# Dressing a Binder for a Bacterial Phosphatase

The surface in question had a greasy middle and a charged rim. Phe87, Tyr88, Leu96, Ile105 and Leu106 of the target formed the middle; His62, Glu63 and His66 lay to one side, and acids such as Asp93, Glu95, Asp109 and Asp132 were scattered around it. The target was D,D-heptose 1,7-bisphosphate phosphatase from Bacteriovoracaceae, and the binder was an antibody Fv. The prefixes H: and L: mark its heavy and light chains; target residues carry no prefix. Numbering runs sequentially along each chain.

Target: MHKALFLDRDGIVNIDKGYVYKWEDIIWIEEIFQMIKLANERGYKVIVLTNQSGIDRGMYTHEDVHTLHQKMHAFLAGKNLKVDDWFYCAEMDSELRKPRPGMLILARDKHDIDLTQSFMIGDKPSDVFETDGKFVGPSTLLVEGNYDLKDAHTKERVKVFKDHAKILEELKKVL

Starting Fv: VH: QVQLVQSGAELKKPGSSVKVSCKASGYSSTSYSINWVKQAPGQGLEWIGRIYPYYDFAHYNQDFKDKATLTVDKSTNTAYMELSSLRSEDTAVYYCARYDRRRFGDWGQGTLVTVSS VL: DIQMTQSPSTLSASVGDRVTITCKASENVGKSLSWYQQKPGKAPKLLIYGASKLHTGVPSRFSGSGSGTDFTLTISSLQPDDFATYYCGQNKNLSSTFGQGTKVEVK

Every structure here was computed, and every effect on binding was a calculated estimate; nothing was measured at the bench.

In the starting design, H:Tyr52, H:Tyr55 and H:Phe57 of CDR-H2 covered Leu106 and its neighbors. H:Arg102 paired with Asp93, L:Lys92 paired with Asp132, and L:Leu94 sat among Leu96, Gly102, Ile105 and Leu106. This was the first incumbent. Each variant was built on the incumbent of the moment.

## 1. H:Thr30, H:Tyr52 and H:Tyr55

The first variant put alanine in place of H:Thr30, proline in place of H:Tyr52 and phenylalanine in place of H:Tyr55. With these applied, contact with the target was predicted to weaken greatly, so the incumbent stayed. H:Thr30 had hydrogen-bonded to His62, H:Tyr52 had covered Leu96 and Leu106, and the H:Tyr55 side chain had hydrogen-bonded to the backbone of Tyr88. The new complex could not be placed reliably. Proline's loss of an aromatic ring may have hurt, but the three mutations were not separated.

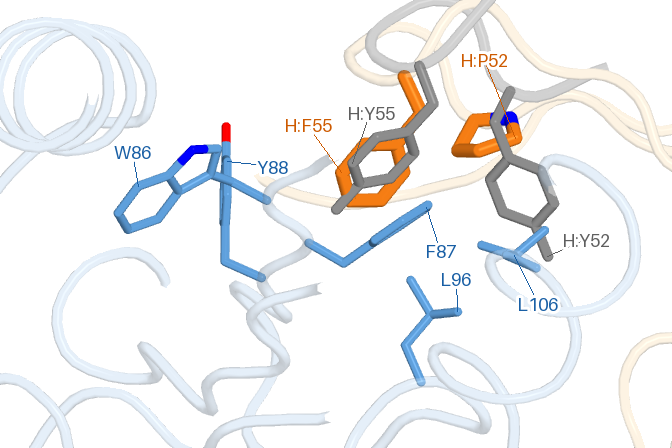
Close-up of phenylalanine at H:55 and proline at H:52 (new side chains orange, old ones gray) near target residues Phe87, Leu96 and Leu106 (blue). Only one of the repeated predictions is pictured each time, with dashes for its possible hydrogen bonds; the text follows the consensus of the predictions, so the two can differ.

## 2. H:Tyr55 to aspartate

Aspartate in place of H:Tyr55 on the binder: predicted binding far down against the incumbent, which was kept. The tyrosine had lain against Phe87 and Leu106. No trustworthy placement emerged for the aspartate, so its contacts are unknown. A small, charged side chain was probably a poor substitute for an aromatic ring on a greasy surface.

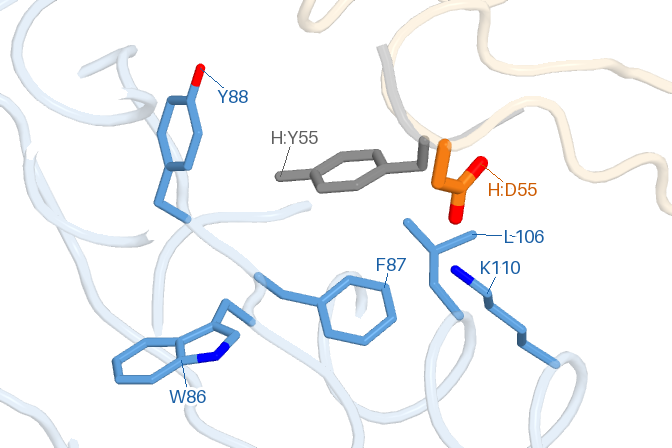
Close-up of aspartate in place of H:Tyr55, with target residues Phe87, Tyr88 and Leu106.

## 3. H:Ser31, H:Tyr55 and L:Ser32

This variant carried threonine in place of H:Ser31, proline in place of H:Tyr55 and leucine in place of L:Ser32. The combined substitution was predicted to reduce affinity for the target sharply, and the incumbent stood. Both serines had made only slight contact, H:Ser31 near Glu91, Ser94 and Leu96, and L:Ser32 near Glu95. H:Tyr55 had been the substantial contact, and losing its ring may have mattered most. The computed pose was too uncertain to show more, and the mutations came as a set.

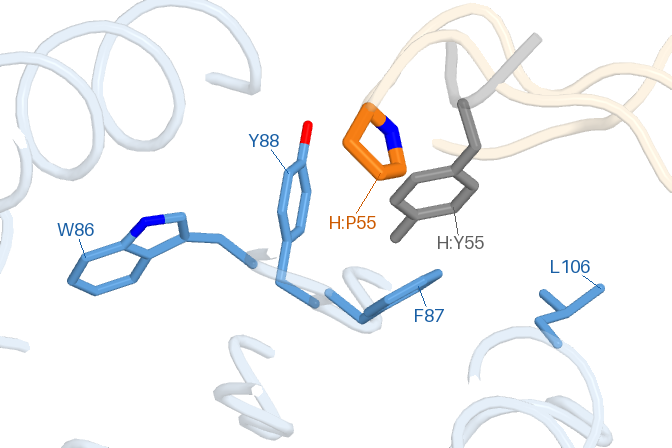
Close-up of proline in place of H:Tyr55, with target residues Phe87, Tyr88 and Leu106.

## 4. H:Tyr55, H:Phe57 and L:Leu94

We looked at tryptophan in place of both H:Tyr55 and H:Phe57, with tyrosine in place of L:Leu94. The predicted call: much reduced binding, and no change of incumbent. H:Phe57 had packed on Leu106, Asp109 and Lys110, while L:Leu94 had filled a spot beside Ile105 and Leu106. All three replacements were larger, so crowding is a plausible reason. The new arrangement was not resolved with confidence, and no single mutation can be blamed.

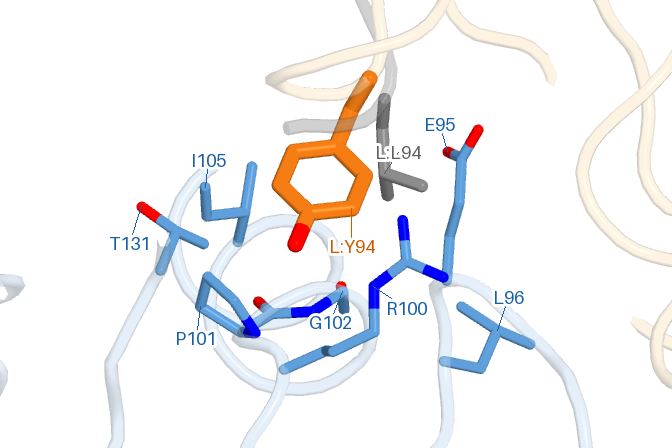
Close-up of tyrosine in place of L:Leu94, with target residues Leu96, Gly102 and Ile105.

## 5. L:Ser32 to glycine

With glycine in place of L:Ser32 in this binder, predicted binding to the target went up, and the variant became the incumbent. The serine had only grazed Glu95, and the glycine made no lasting contact. That suggests the serine side chain was dispensable; the contacts do not explain why removing it helped.

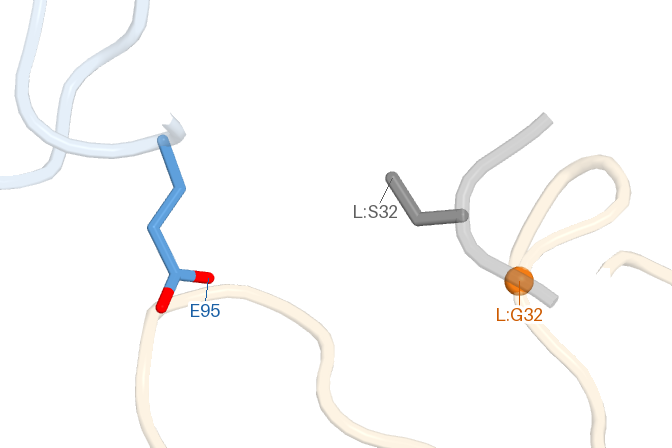
Close-up of glycine in place of L:Ser32, with target residue Glu95.

## 6. H:Thr30, H:Tyr52 and H:Phe57

Next came isoleucine in place of H:Thr30, valine in place of H:Tyr52 and tyrosine in place of H:Phe57. With all three applied, contact with the target was predicted to weaken, and the incumbent held. H:Thr30 gave up its hydrogen bond to His62, leaving isoleucine with a glancing touch. H:Tyr52 had hydrogen-bonded to Glu95 and packed on Leu96; valine did neither. The new H:Tyr57 did gain a hydrogen bond to the backbone of Lys110. Valine and isoleucine cannot hydrogen-bond through their side chains, which may have outweighed that gain.

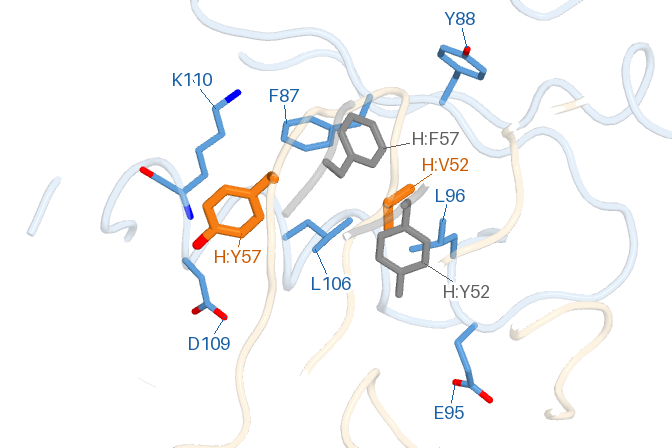
Close-up of tyrosine in place of H:Phe57 and valine in place of H:Tyr52, with target residues Glu95, Leu96, Leu106 and Lys110.

## 7. H:Arg102 to isoleucine

Isoleucine in place of H:Arg102 on the binder: predicted binding about flat against the incumbent, which was retained. The arginine had formed a salt bridge with Asp93 while sitting close to Arg100, a like charge. Isoleucine held no stable contact with the target. Perhaps the lost attraction and the relieved repulsion roughly cancelled.

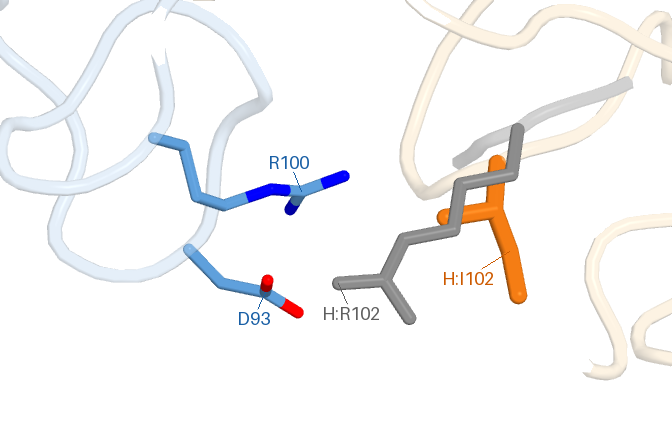
Close-up of isoleucine in place of H:Arg102, with target residues Asp93 and Arg100.

## 8. H:Thr30, L:Lys92 and L:Asn93

Here tyrosine replaced H:Thr30, arginine replaced L:Lys92 and lysine replaced L:Asn93. The triple substitution was predicted to reduce affinity for the target severely; the incumbent remained. H:Tyr30 kept packing on His62 but lost the hydrogen bond. L:Lys92 had bridged to Asp132, whereas L:Arg92 lay against Arg100. L:Asn93 had packed on Ile105, and its lysine replacement only brushed Thr131 and Asp132. Placing arginine beside Arg100 probably added repulsion, though the shares of the three mutations are unknown.

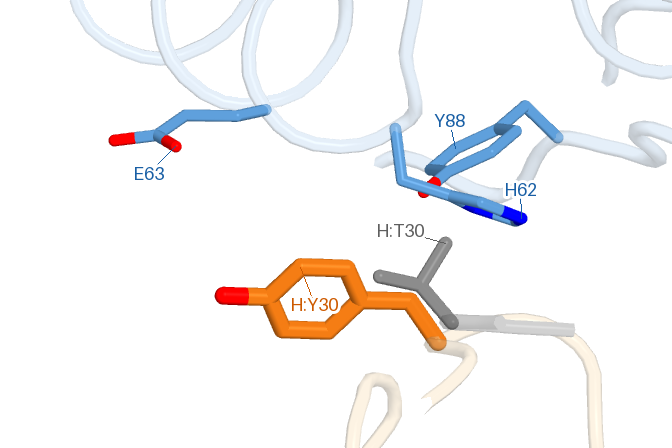
Close-up of tyrosine in place of H:Thr30, the old binder laid onto the new pose, with target residues His62, Glu63 and Tyr88.

## 9. H:Tyr55, H:Tyr99 and L:Lys31

We looked at phenylalanine in place of H:Tyr55, proline in place of H:Tyr99 and tyrosine in place of L:Lys31. The predicted call: enhanced binding. All three mutations were carried forward. The binder shifted on the target. H:Tyr55 had hydrogen-bonded to Glu91 and the backbone of Ala90; H:Phe55 packed on Phe87, Tyr88 and Leu106, and its backbone hydrogen-bonded to Lys110. H:Tyr99 had barely met Glu95, and neither new residue at H:99 or L:31 made a steady contact. Phenylalanine's nonpolar ring may suit the greasy middle, but the credit belongs to the set.

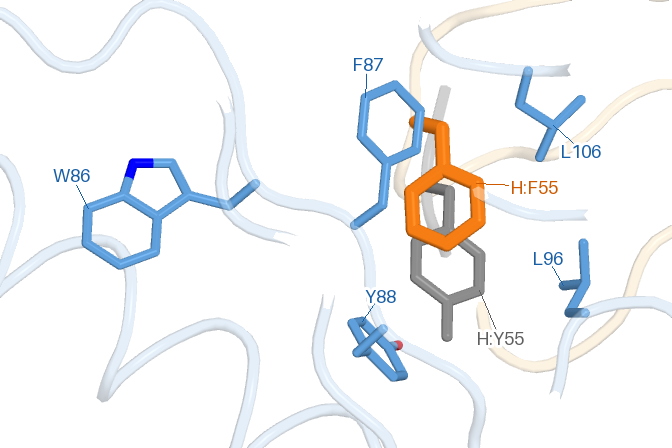
Close-up of phenylalanine in place of H:Tyr55, the old binder laid onto the new pose, with target residues Phe87, Tyr88 and Leu106.

## 10. H:Tyr52, H:Tyr54 and L:Asn28

This variant had valine in place of H:Tyr52, tryptophan in place of H:Tyr54 and methionine in place of L:Asn28. With these made in the binder, predicted binding to the target went far down, and the incumbent stayed. H:Tyr52 had packed on Leu106, and valine lost that contact. H:Trp54 still covered His62 and His66 but no longer hydrogen-bonded to Glu63. L:Asn28 had hydrogen-bonded to Asp132; methionine, lacking a polar group suited to that, made no steady contact. The losses fit the prediction without ranking the mutations.

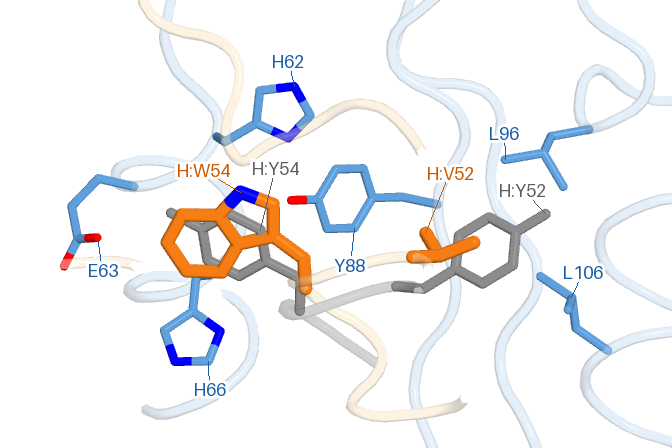
Close-up of tryptophan in place of H:Tyr54 and valine in place of H:Tyr52, with target residues His62, Glu63, His66 and Leu106.

## 11. H:Phe55 to tyrosine

Tyrosine went in place of H:Phe55, alone. With it applied, contact with the target was predicted to weaken, so phenylalanine stayed in the incumbent. The tyrosine side chain hydrogen-bonded to the backbone of Tyr88, yet packing on Tyr88 was lost. Elsewhere, H:Tyr54 lost its hydrogen bond to Glu63 and L:Asn28 lost Asp132. The added hydroxyl apparently cost more than its new bond returned.

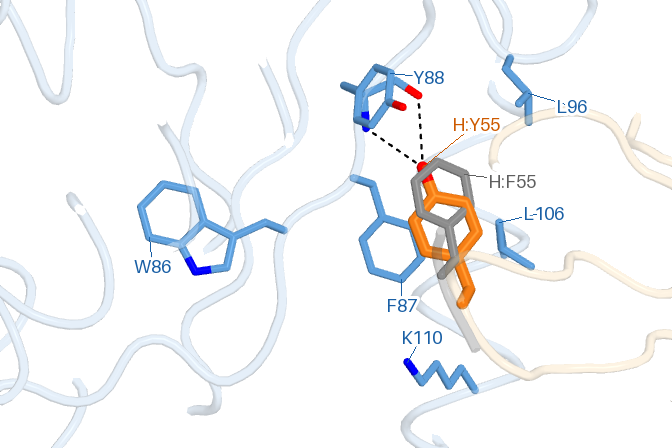
Close-up of tyrosine in place of H:Phe55, with target residues Phe87, Tyr88, Leu106 and Lys110.

## 12. H:Arg101 to tyrosine

Tyrosine in place of H:Arg101 on the binder: predicted binding about level with the incumbent, which was kept. The arginine's salt bridge with Asp56 disappeared. In exchange, tyrosine packed on Asp93, Ser94 and Glu95 and hydrogen-bonded to the backbone of Glu95. The new contacts may have compensated for the lost charge pairing.

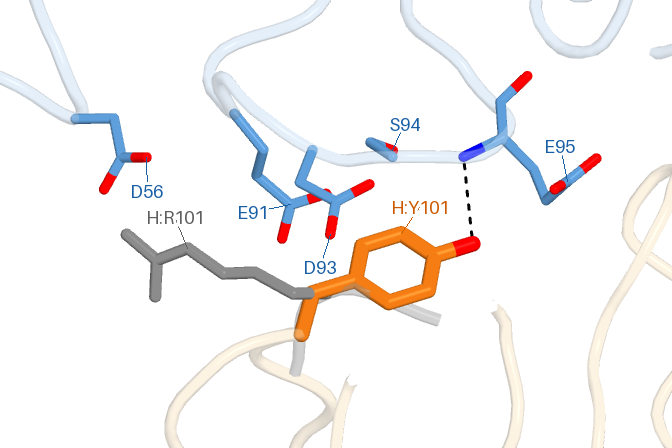
Close-up of tyrosine in place of H:Arg101, with target residues Asp56, Asp93, Ser94 and Glu95.

## 13. H:Phe57 to proline

The substitution of proline for H:Phe57 was predicted to reduce affinity for the target heavily, and the incumbent stayed. Phenylalanine had packed on Leu106, Asp109 and Lys110; proline reached only Phe87 and Lys110. The backbone hydrogen bond from H:Phe55 to Lys110 also vanished, as did salt bridges from H:Arg101 and H:Arg102. Proline's smaller, non-aromatic side chain likely covered Leu106 poorly.

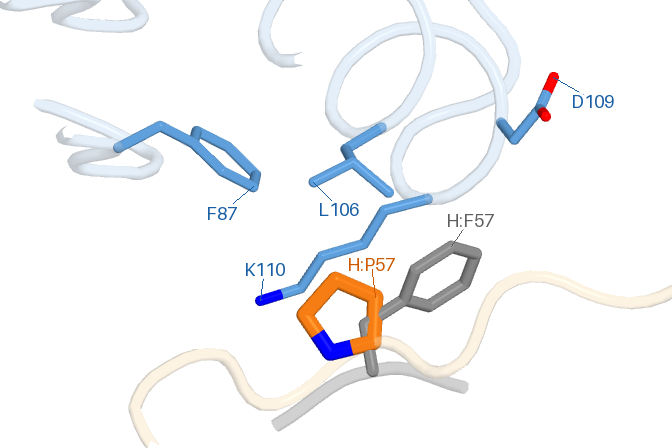
Close-up of proline in place of H:Phe57, with target residues Phe87, Leu106, Asp109 and Lys110.

## 14. H:Tyr52 to tryptophan

We looked at tryptophan in place of H:Tyr52. The predicted call: strongly reduced binding, with the incumbent unchanged. Tryptophan kept Leu106 and added Leu96, so its own contacts do not explain the drop. H:Arg103 lost its salt bridge with Asp93, and L:Asn28 its hydrogen bond to Asp132. The bulkier ring may have disturbed the fit elsewhere.

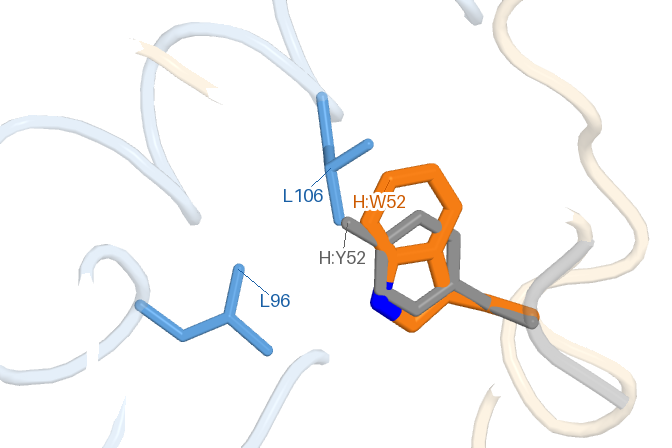
Close-up of tryptophan in place of H:Tyr52, with target residues Leu96 and Leu106.

## 15. H:Arg103 to glutamine

With glutamine in place of H:Arg103 in this binder, predicted binding to the target stayed about put, and so did the incumbent. The salt bridge with Asp93 was gone, and H:Arg101 lost its bridge to Asp56. Glutamine is uncharged and found no steady partner. The arginine's charge pairing seemingly contributed little overall.

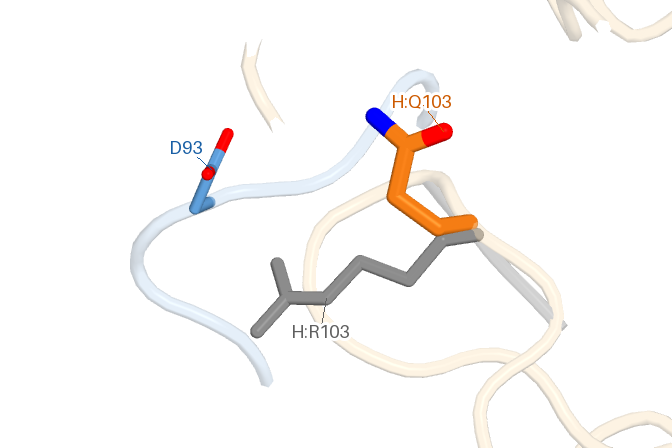
Close-up of glutamine in place of H:Arg103, with target residue Asp93.

## 16. H:Ser31 to phenylalanine

Phenylalanine went in place of H:Ser31. With it applied, contact with the target was predicted to strengthen, and the variant became the incumbent. The serine had packed on His62, with a hydrogen bond from its backbone. Phenylalanine spread over His62, Glu63 and His66. H:Tyr54 exchanged its hydrogen bond to Glu63 for one to His66, while H:Arg103 lost Asp93. A large aromatic side chain probably covered this patch better than a small polar one.

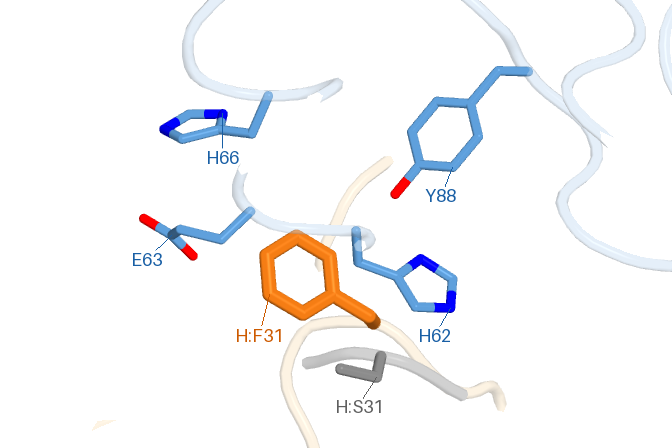
Close-up of phenylalanine in place of H:Ser31, with target residues His62, Glu63 and His66.

## The design at the end

That last variant was the best overall, with predicted binding far better than the starting design's. It carried H:Phe31, H:Phe55, H:Pro99, L:Tyr31 and L:Gly32.

Final Fv: VH: QVQLVQSGAELKKPGSSVKVSCKASGYSSTFYSINWVKQAPGQGLEWIGRIYPYFDFAHYNQDFKDKATLTVDKSTNTAYMELSSLRSEDTAVYYCARPDRRRFGDWGQGTLVTVSS VL: DIQMTQSPSTLSASVGDRVTITCKASENVGYGLSWYQQKPGKAPKLLIYGASKLHTGVPSRFSGSGSGTDFTLTISSLQPDDFATYYCGQNKNLSSTFGQGTKVEVK

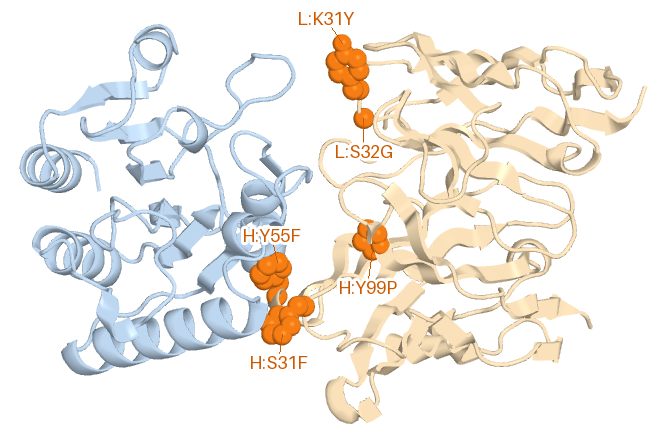
The whole final complex, target pale blue and binder pale orange, with the side chains that differ from the start as orange spheres.

## What this target wants from a binder

The predictions favored aromatic side chains from CDR-H2 over the greasy middle. At H:55, phenylalanine beat tyrosine in the shifted pose, and aspartate did badly in the original one; proline and tryptophan failed there only within sets. At H:57, keep phenylalanine: proline alone was very costly, while tyrosine and tryptophan were tested only in company. At H:52, keep tyrosine, since tryptophan alone fared far worse, and sets containing valine or proline also lost.

Beside His62 and His66, a large aromatic at H:31 was favored. H:Tyr54 is worth keeping there, though tryptophan was never tried alone.

Around the acids, positive or polar side chains fit, but not every salt bridge earned its place: H:101, H:102 and H:103 each tolerated a single replacement, H:102 in an earlier background. On the light chain, L:Lys92 and L:Asn28 met Asp132, and L:Asn93 and L:Leu94 met Ile105; mutations at these positions lost, but always in groups. L:32 favored glycine over serine, for reasons the contacts leave open.

What to avoid, then, is a charge or a missing ring in the greasy middle, excess bulk at H:52 and, more tentatively, added positive charge beside Arg100.